# Fitting a nanobody to the strands and loops of a cupin domain

A site made of exposed strands and loops poses a mixed chemical problem: a binder has to cover nonpolar side chains while leaving the charges and backbone groups between them with partners or with water. Here the target was a ChrR-like cupin domain-containing protein from an unclassified Paraburkholderia, and the binder was a 125-residue nanobody. All structures and binding changes came from a prediction model and its scoring of the interface, not from experiments.

Target sequence: MLIKRQTETEWIEAGVPGVQNAILWGTKQGDGGHLTRFEANARAPRHSHVGAWEQIYVVQGHLKLGGIDIRTGDTVYSQGDDEHDAVAIEETIVLVTHHGGTQPGE

Starting nanobody: QVQLVESGGGSVQAGGSLRLSCAASGSNFSVEYWGWFRQAPGKEREGVAALMVPGGTKYYANSVKGRFTVSLDNAKNTVYLQMNSLKPEDTALYYCAAWVIDTDDGDVGPAPLYWGQGTQVTVSA

A model of the two together, with the target as the first chain:
């Protein structure tokens, strides 16, 4: 059992205005979890990756994902070949978990 | 333990190109997230580009989008930053950071963060 305390969270700017990431846990087999924090109106880039699966849980806030409104408590499960942009309607924190599969660049 | 070593810095005229490398070395590890950062004298550190290894998501600062490209050779644990159309305001110490999984195979790890020591990029007018 691994416990990551909220006080141990390290936010690192993603390089995109208003977006930060914090890695929580992982395995060497490509499983892991991270938080993404958005300022209002911040936009995260689209991505595409064959064989990876993600679950996105909105811890708090309001995100438009591919034009669909996702709010506090909502869950999204998607495959890595689905391209979605994300736009925060307000300050938003999401938990992203990803499941092992084909690693990018391998 | 993991070490990050940057290379590829140097001096170039405005409009030129450089390719930076950041190699992670150690035994029995994987990298979850790569970040490129820079700090110019008298300025705060800023994120330049990043890559989330699962999912392949790439991030770019607005000031470098369209000019810089991050890429990964995951088999070599090496991330690259291709810097084109360099401007004098790109002059800075460039360094990488990595969130690393170094636990036993199949085990969940806390993903400690490591930083490189940096490579200088100087762009003259």
């Amino acid at each position: 059992m691994l416990i990551k305390r909220q006080t141990e969270t390290e936010w690192i700017e993603a390089g995109v205005p208003g977006v930060q990431n914090a890695i929580l846990w992982g395995t060497k087999q490509g499983d892991g979890g991270h938080l993404t924090r958005f300022e209002a109106n911040a936009r995260a880039p689209r991505h595409s990756h064959v064989g990876a699966w993600e679950q996105i849980y909105v811890v708090q806030g309001h995100l438009k994902l591919g034009g669909i409104d996702i709010r506090t408590g909502d869950t999204v499960y998607s495959q890595g070949d689905d391209e979605h942009d994300a736009v925060a309607i307000e300050e938003t924190i999401v938990l992203v978990t990803h499941h092992g599969g084909t690693q990018p660049g391998e | 333990q993991v070490q990050l070593v940057e290379s590829g810095g140097g001096s170039v005229q405005a409009g030129g190109s450089l390719r930076l490398s950041c190699a992670a070395s150690g035994s029995n590890f994987s990298v979850e997230y790569w970040g490129w950062f820079r700090q110019a004298p008298g300025k705060e550190r800023e994120g330049v580009a990043a890559l989330m290894v699962p999912g392949g998501t790439k991030y770019y600062a607005n000031s470098v989008k369209g000019r810089f490209t991050v890429s990964l050779d995951n088999a070599k644990n090496t991330v690259y930053l291709q810097m084109n159309s360099l401007k004098p305001e790109d002059t800075a110490l460039y360094y990488c950071a990595a969130w690393v999984i170094d636990t036993d195979d199949g085990d969940v790890g806390p993903a400690p963060l490591y930083w490189g020591q940096g490579t200088q990029v100087t762009v003259s007018a």

Residues are numbered sequentially along each chain, not by an antibody scheme. A script chose the edits, all in the nanobody, and each step was built on and compared with the running best.

## The Ile23 strand and the Lys28 loop

Step 1 made Y33K and D105N. In CDR1, Tyr33 had lain against target Asn21 and Ile23, hydrogen bonding to the former, while Asp105 in CDR3 had formed a salt bridge with target Lys28. The pair underperformed in silico. The model could not place the variant reliably, and the loss of either the ring or the charge pair may have been responsible.

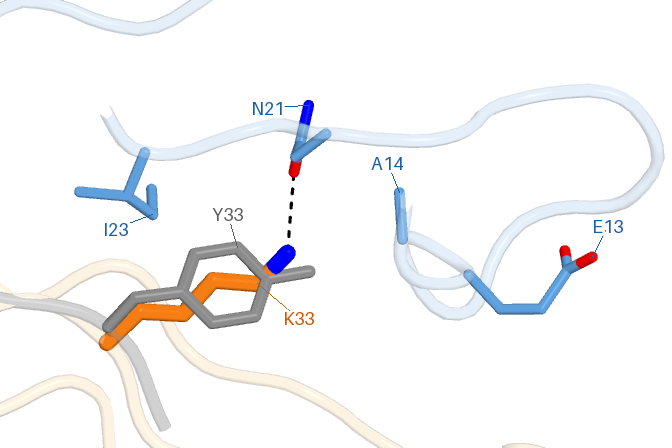
Y33K near target Glu13, Ala14, Asn21 and Ile23, with the old side chain gray, the new one orange and target residues blue. Throughout, dashed lines are the polar contacts of just the one model drawn; only those that persist from model to model count as bonds in the text.

Step 2 changed CDR3 with I101H and D104F. Ile101 had rested on target Gly26, Thr27 and Lys28, and Asp104 had only grazed Lys28. The predicted effect was negative. With no dependable binding mode to inspect, the cause remained unclear.

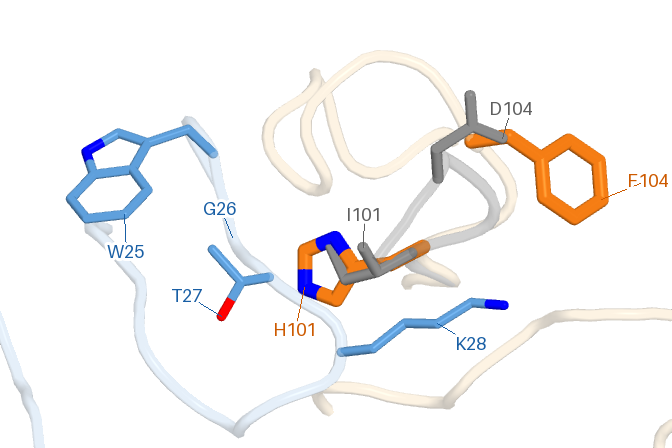
I101H and D104F beside target Trp25, Gly26, Thr27 and Lys28.

Step 3 introduced M52F and W99F. Met52 in CDR2 had contacted target Ile23 and His34, and Trp99 in CDR3 had covered target Glu10, Ile12 and Ile23. This variant was superior by the score and became the running best. Phe52 added target Asn21 to its contacts, and Phe99 kept those of the tryptophan. Nanobody Tyr33 also reached target Ile12, and framework Arg45 paired with target Glu13. Two phenyl rings may have fitted more closely around the isoleucines, though neither edit was tested alone.

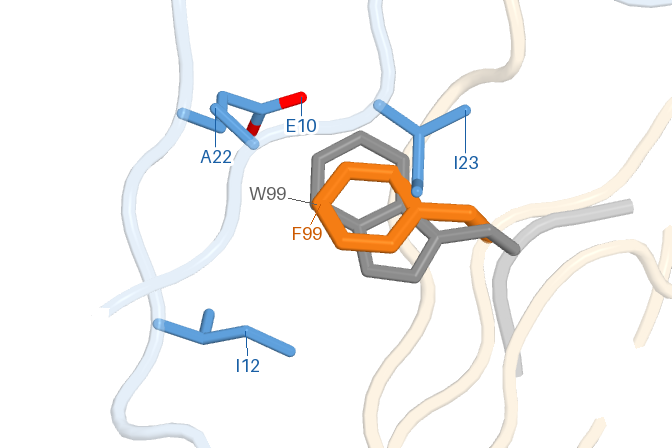
W99F against target Glu10, Ile12, Ala22 and Ile23.

Step 4 paired V53P with G106D. Val53 had touched target Gln103, and the backbone of Gly106 had hydrogen bonded to target Gln29. The edits were predicted to impair binding. Pro53 scarcely reached Gln103, and Asp106 held no stable contact. Both edits restricted the backbone, which may have disturbed these loops.

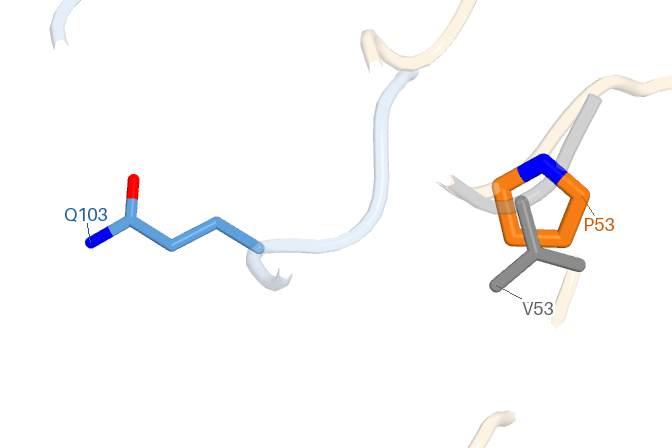
V53P next to target Gln103.

Step 5 combined Y33Q, F99Q and P110A. Tyr33 and Phe99 had shared target Ile12 and Ile23, while Pro110 had touched target Leu2 and made a backbone hydrogen bond to Lys4. The result was far inferior by the score, and no trustworthy complex emerged. Polar amides were probably poor replacements for rings over a nonpolar patch.

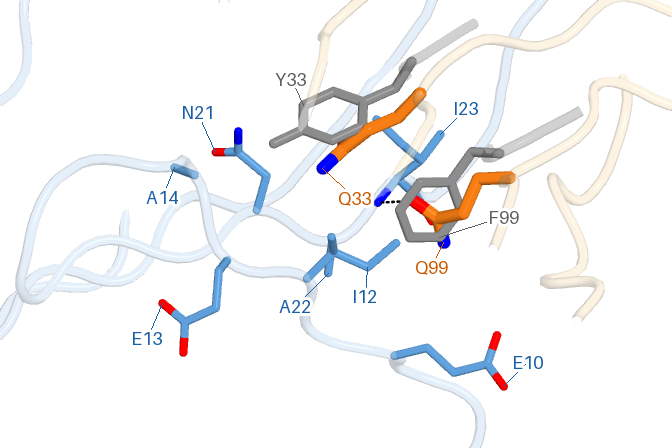
Y33Q and F99Q near target Glu10, Ile12, Asn21 and Ile23.

## The Gly30 edge, Trp25 and the target's N-terminus

Step 6 made P54S and P110L. Pro54 had sat against target Gly30 and His98, and Pro110 still met target Leu2 and Lys4. The variant outperformed the running best in silico, and both edits were carried forward. Ser54 kept its neighbours and hydrogen bonded to the Gly30 backbone, while Leu110 spread across Leu2, Ile3 and Lys4. A hydroxyl for exposed backbone and a longer aliphatic group for the N-terminus plausibly outweighed the lost bonds between nanobody Asn28 and target Lys28.

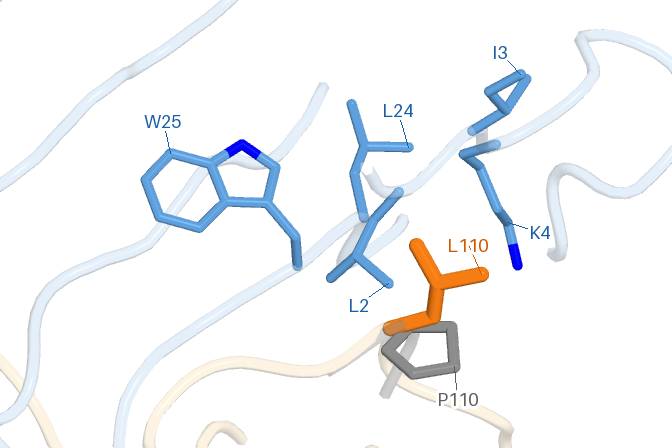
P110L beside target Leu2, Ile3, Lys4, Leu24 and Trp25.

Step 7 brought E32L, V108P and G109S. Glu32 had touched target Ile23 and hydrogen bonded to His98. Val108 had contacted target Leu2 and Thr27, and Gly109 had paired backbone to backbone with target Gly26. The predicted effect was positive, making this the running best. Leu32 stayed on Ile23 without the His98 bond, Pro108 lay against Trp25 and Thr27, and Ser109 preserved the backbone pairing. Nanobody Ser54 gained a bond to the backbone of target Gly100. Removing a charge beside Ile23 or stiffening CDR3 could each have helped.

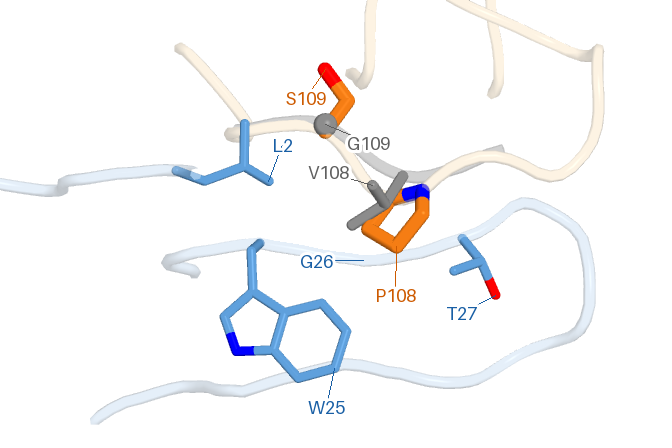
V108P and G109S along target Leu2, Trp25, Gly26 and Thr27.

Step 8 tried S54M, T57L and A111G. Ser54 had bonded to the backbone of target Gly30 and Gly100, and Thr57 to target His47. Ala111 had touched target Ile23 and paired with the Leu24 backbone. The variant underperformed by a wide margin in silico. The nanobody shifted, Met54 merely rested on Gly30, and Leu57 and Gly111 had no lasting contacts. Losing two hydroxyls and loosening CDR3 probably removed anchors that had set its orientation.

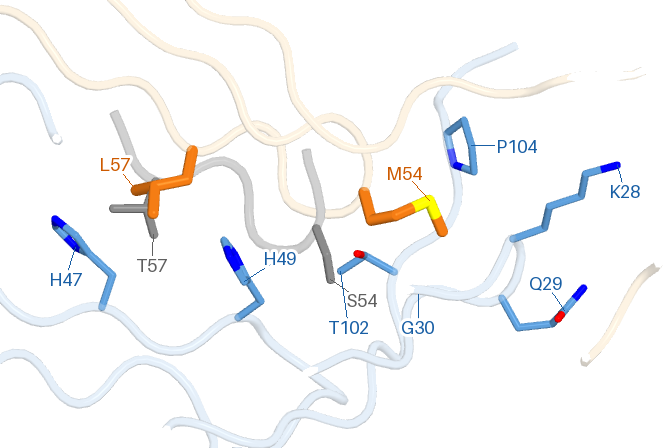
S54M and T57L near target Gly30, His47, His49 and Thr102.

## The Ile12 and Ile23 patch and its surroundings

Step 9 made F99V and L113S. Phe99 had spanned target Glu10, Ile12, Ala22 and Ile23, and Leu113 had lain on Glu10 and Ile12, with a backbone bond to Glu10. Predicted binding was severely impaired, and the model settled on no reliable arrangement. Shrinking both residues probably left Ile12 poorly covered.

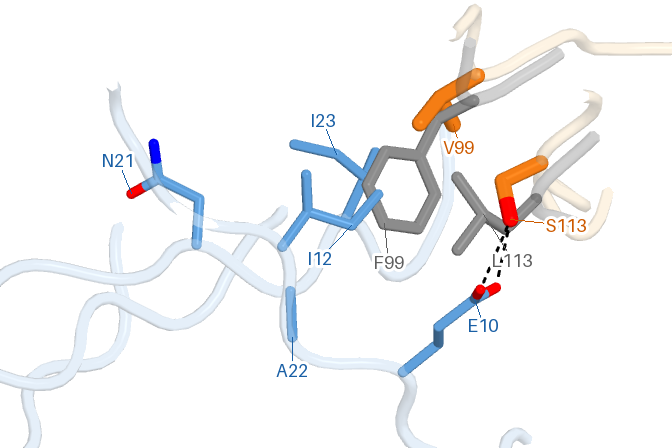
F99V and L113S by target Glu10, Ile12, Ala22 and Ile23.

Step 10 tested Y33L and F52H. Both old rings had contacted target Asn21 and Ile23, with Tyr33 also on Ile12 and Phe52 on His34. The predicted effect was strongly negative. Leu33 lost steady contact with the target, and His52 only brushed target Thr102. Leucine could not supply the tyrosine's hydrogen bond, and histidine was perhaps too polar for Ile23.

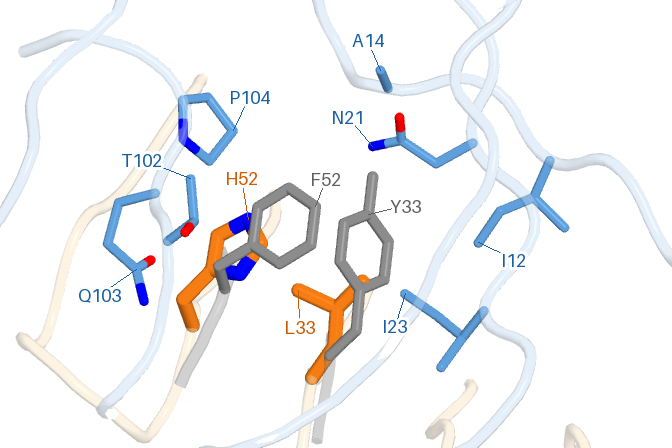
Y33L and F52H with target Ile12, Asn21, Ile23 and Thr102.

Step 11 joined F52L to I101M. Phe52 had bridged target Asn21, Ile23 and His34, and Ile101 had rested on target Gly26 and Thr27. The design was inferior by the score. Met101 extended to Lys28, but Leu52 made only glancing contact with Ile23 and His34. This suggested that position 52 needed a ring's reach as well as nonpolar character.

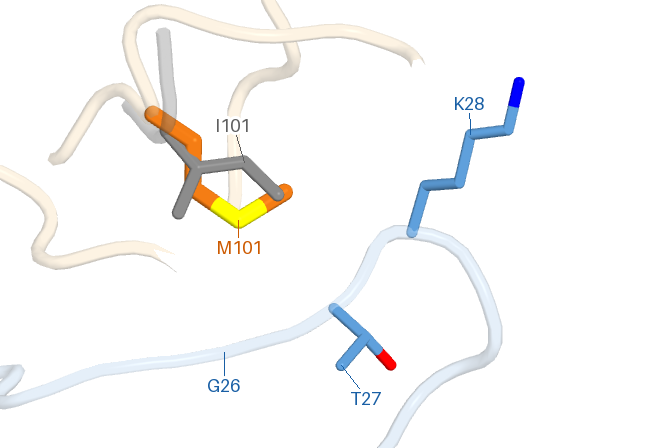
I101M beside target Gly26, Thr27 and Lys28.

Step 12 made F99W and L110Y. Phe99 had covered the target patch from Glu10 to Ile23, and Leu110 had touched target Leu2 and Ile3. The variant underperformed badly in silico. Tyr110 added Lys4 and a bond to the Ile3 backbone, but Trp99 held only Ile12 and Ile23, and nanobody Leu32 and Tyr33 slipped off Ile23 and Ile12, respectively. The larger rings may have displaced their neighbours.

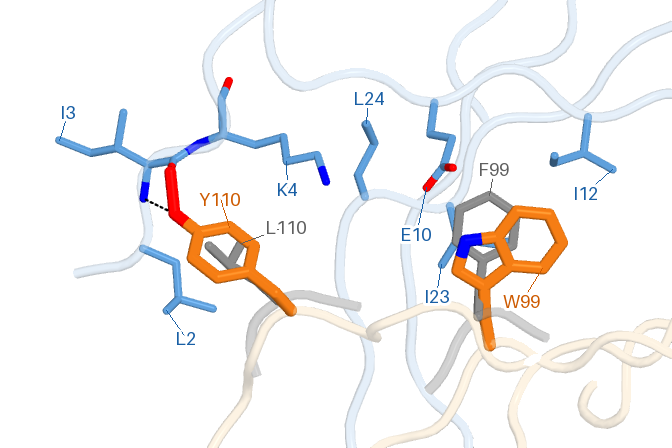
L110Y and F99W near target Leu2, Ile3, Lys4, Ile12 and Ile23.

Step 13 altered CDR2 with A50L and G55S. Ala50 had faced target Ala14, and Gly55 had skimmed target His49 and Thr102. The pair was predicted to impair binding greatly. Leu50 still touched Ala14 and Ser55 hardly met His49, while nanobody Tyr33 and Phe52 no longer lay against target Asn21. Extra bulk at position 50 may have wedged the surfaces apart.

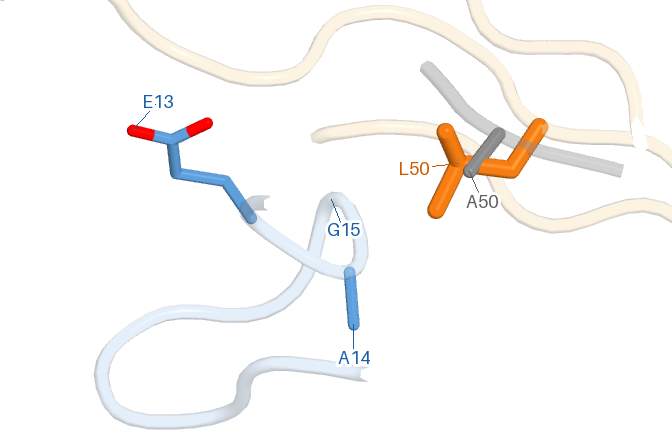
A50L facing target Glu13, Ala14 and Gly15.

Step 14 combined Y59F, F99W and L113R. Tyr59 had lain on target Ala14, Val16 and Pro45, while Phe99 and Leu113 had shared target Glu10 and Ile12. By the score, the variant was much inferior. Phe59 lost Pro45, Trp99 again missed Glu10 and Ala22, and Arg113 formed a salt bridge with Glu10 but left Ile12. An exposed charge pair apparently could not repay the lost packing.

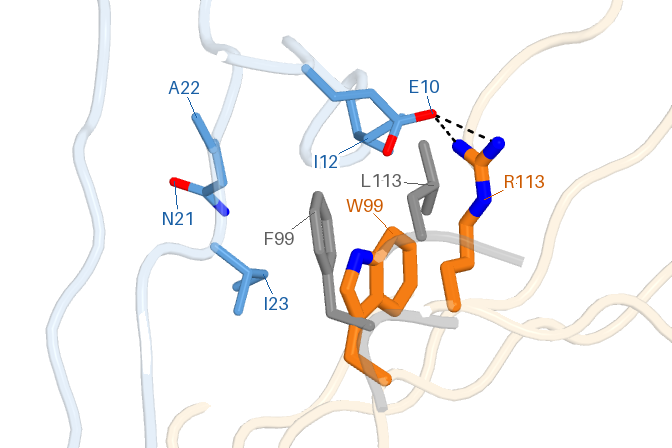
F99W and L113R near target Glu10, Ile12, Ala22 and Ile23.

Step 15 introduced S54G, F99A and S109A. Ser54 had bonded to target Gly30 and Gly100, Phe99 had occupied the Ile12 and Ile23 patch, and Ser109 had paired with target Gly26. A large negative effect was predicted. Ala109 kept its backbone bond, but Gly54 lost its hydrogen bonds and Ala99 reached only Ile23. A gap where the ring had been was a likely contributor.

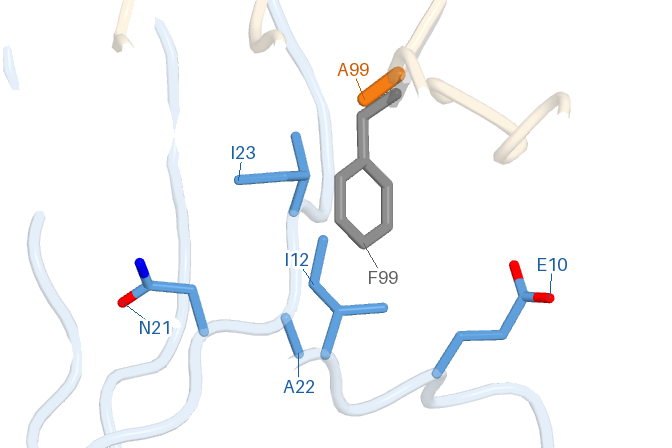
F99A by target Glu10, Ile12, Ala22 and Ile23.

Step 16 made Y33I, F99I and I101D. The two rings had covered target Ile12 and Ile23, and Ile101 had contacted target Gly26 and Thr27. The design underperformed heavily in silico, and its placement was too uncertain to read. Branched side chains may have failed to replace flat rings, although the new charge at 101 could also have mattered.

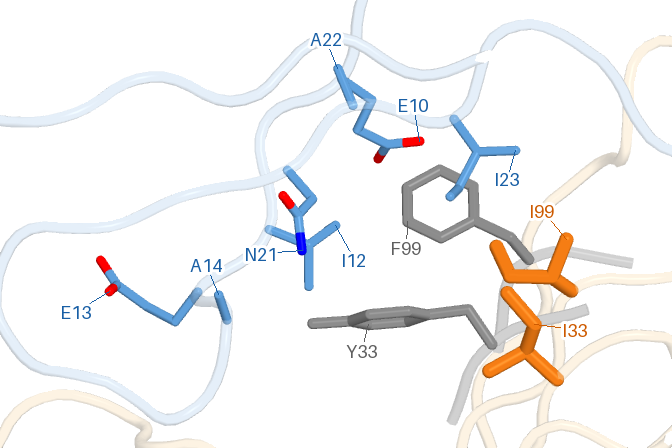
F99I and Y33I near target Glu10, Ile12, Asn21 and Ile23.

## The CDR2 tip and the rim of the site

Step 17 paired S54G with G55L. Ser54 had bonded to target Gly30 and Gly100, while Gly55 had lightly touched target His49 and Thr102. The predicted effect was negative. Leu55 met target His98 and made a backbone bond to His49, but Gly54 lost the serine's bonds and nanobody Thr57 no longer pressed against target His47. The new contacts seemed a poor trade for the old.

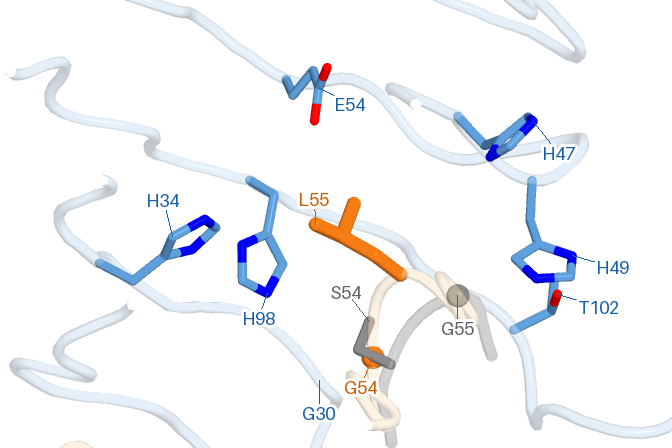
S54G and G55L among target Gly30, His47, His49, His98 and Thr102.

Step 18 tried V53A and L110Y. Val53 had no persistent target contact by this stage, and Leu110 had lain on target Leu2 and Ile3. The variant was inferior by the score. Ala53 stayed clear of the target, and Tyr110 again added Lys4 and the Ile3 backbone bond, while nanobody Leu32 left target Ile23 and Phe52 left Asn21. The tyrosine may have gained at the rim at the centre's expense, though it was never tested alone.

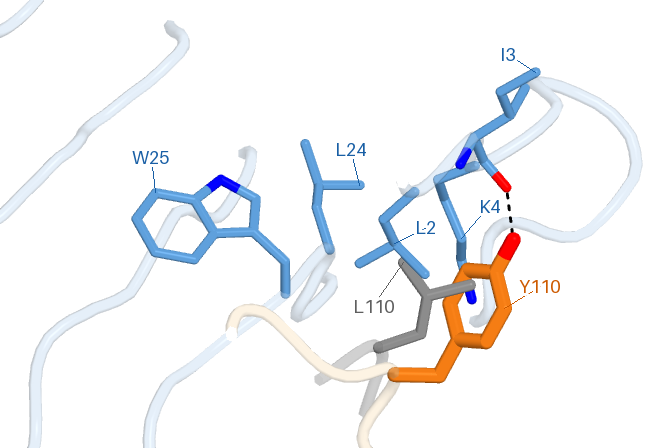
L110Y beside target Leu2, Ile3, Lys4, Leu24 and Trp25.

Step 19 brought L32S, G55L and F99Y. Leu32 and Phe99 had both contacted target Ile23, the latter also Glu10, Ile12 and Ala22, and Gly55 had skirted target His49 and Thr102. The edits were predicted to impair binding sharply. Ser32 nearly lost Ile23, Leu55 again reached His49 and His98, and Tyr99 bonded to the Glu10 backbone but gave up Ala22. Nanobody Pro108 also left target Trp25 and Thr27. Added polarity around Ile23 probably cost more than the new bonds returned.

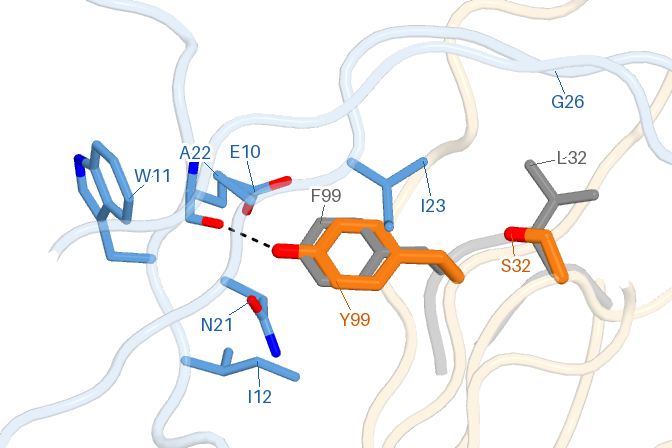
F99Y and L32S near target Glu10, Ile12, Ala22, Ile23 and Gly26.

## What this target wants from a binder

The overall best was the design from step 7, carrying E32L, M52F, P54S, W99F, V108P, G109S and P110L. It was far superior to the start by the score, and its interface was predicted with confidence.

Final nanobody: QVQLVESGGGSVQAGGSLRLSCAASGSNFSVLYWGWFRQAPGKEREGVAALFVSGGTKYYANSVKGRFTVSLDNAKNTVYLQMNSLKPEDTALYYCAAFVIDTDDGDPSLAPLYWGQGTQVTVSA

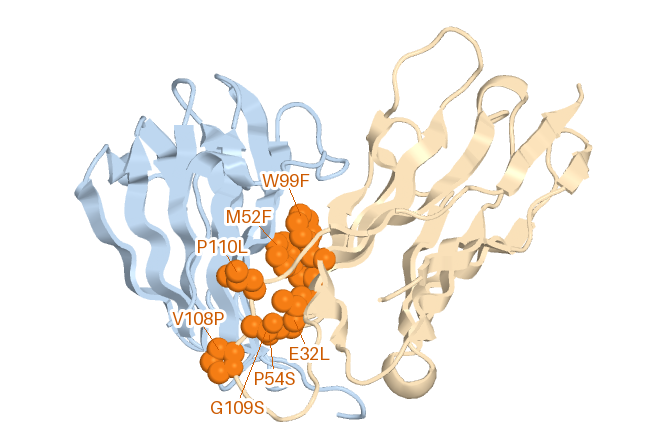
The final complex, with the target pale blue, the nanobody pale orange and side chains that differ from the start as orange spheres.

The predictions favored a cluster of rings over target Ile12, Asn21 and Ile23: nanobody Tyr33, with its hydrogen bond to Asn21, and phenylalanines at 52 and 99, flanked by Leu32 and Leu113. Around that core they favored small hydroxyl side chains at 54 and 57 for the target's Gly30 and Gly100 backbone and His47, and a small residue at 50 opposite target Ala14. In CDR3 they favored Pro108 against target Trp25, Leu110 on target Leu2 and Ile3, and backbone pairing from positions 109 and 111 to target Gly26 and Leu24.

Because every step changed several residues, these preferences remained inferences. The predictions disfavored variants that replaced the central rings with aliphatic or polar groups, enlarged Phe99, added bulk at 50 or 55, or removed the hydroxyl of Ser54. Above all, they argued against gaining a bond at the rim by giving up packing on the target's two central isoleucines.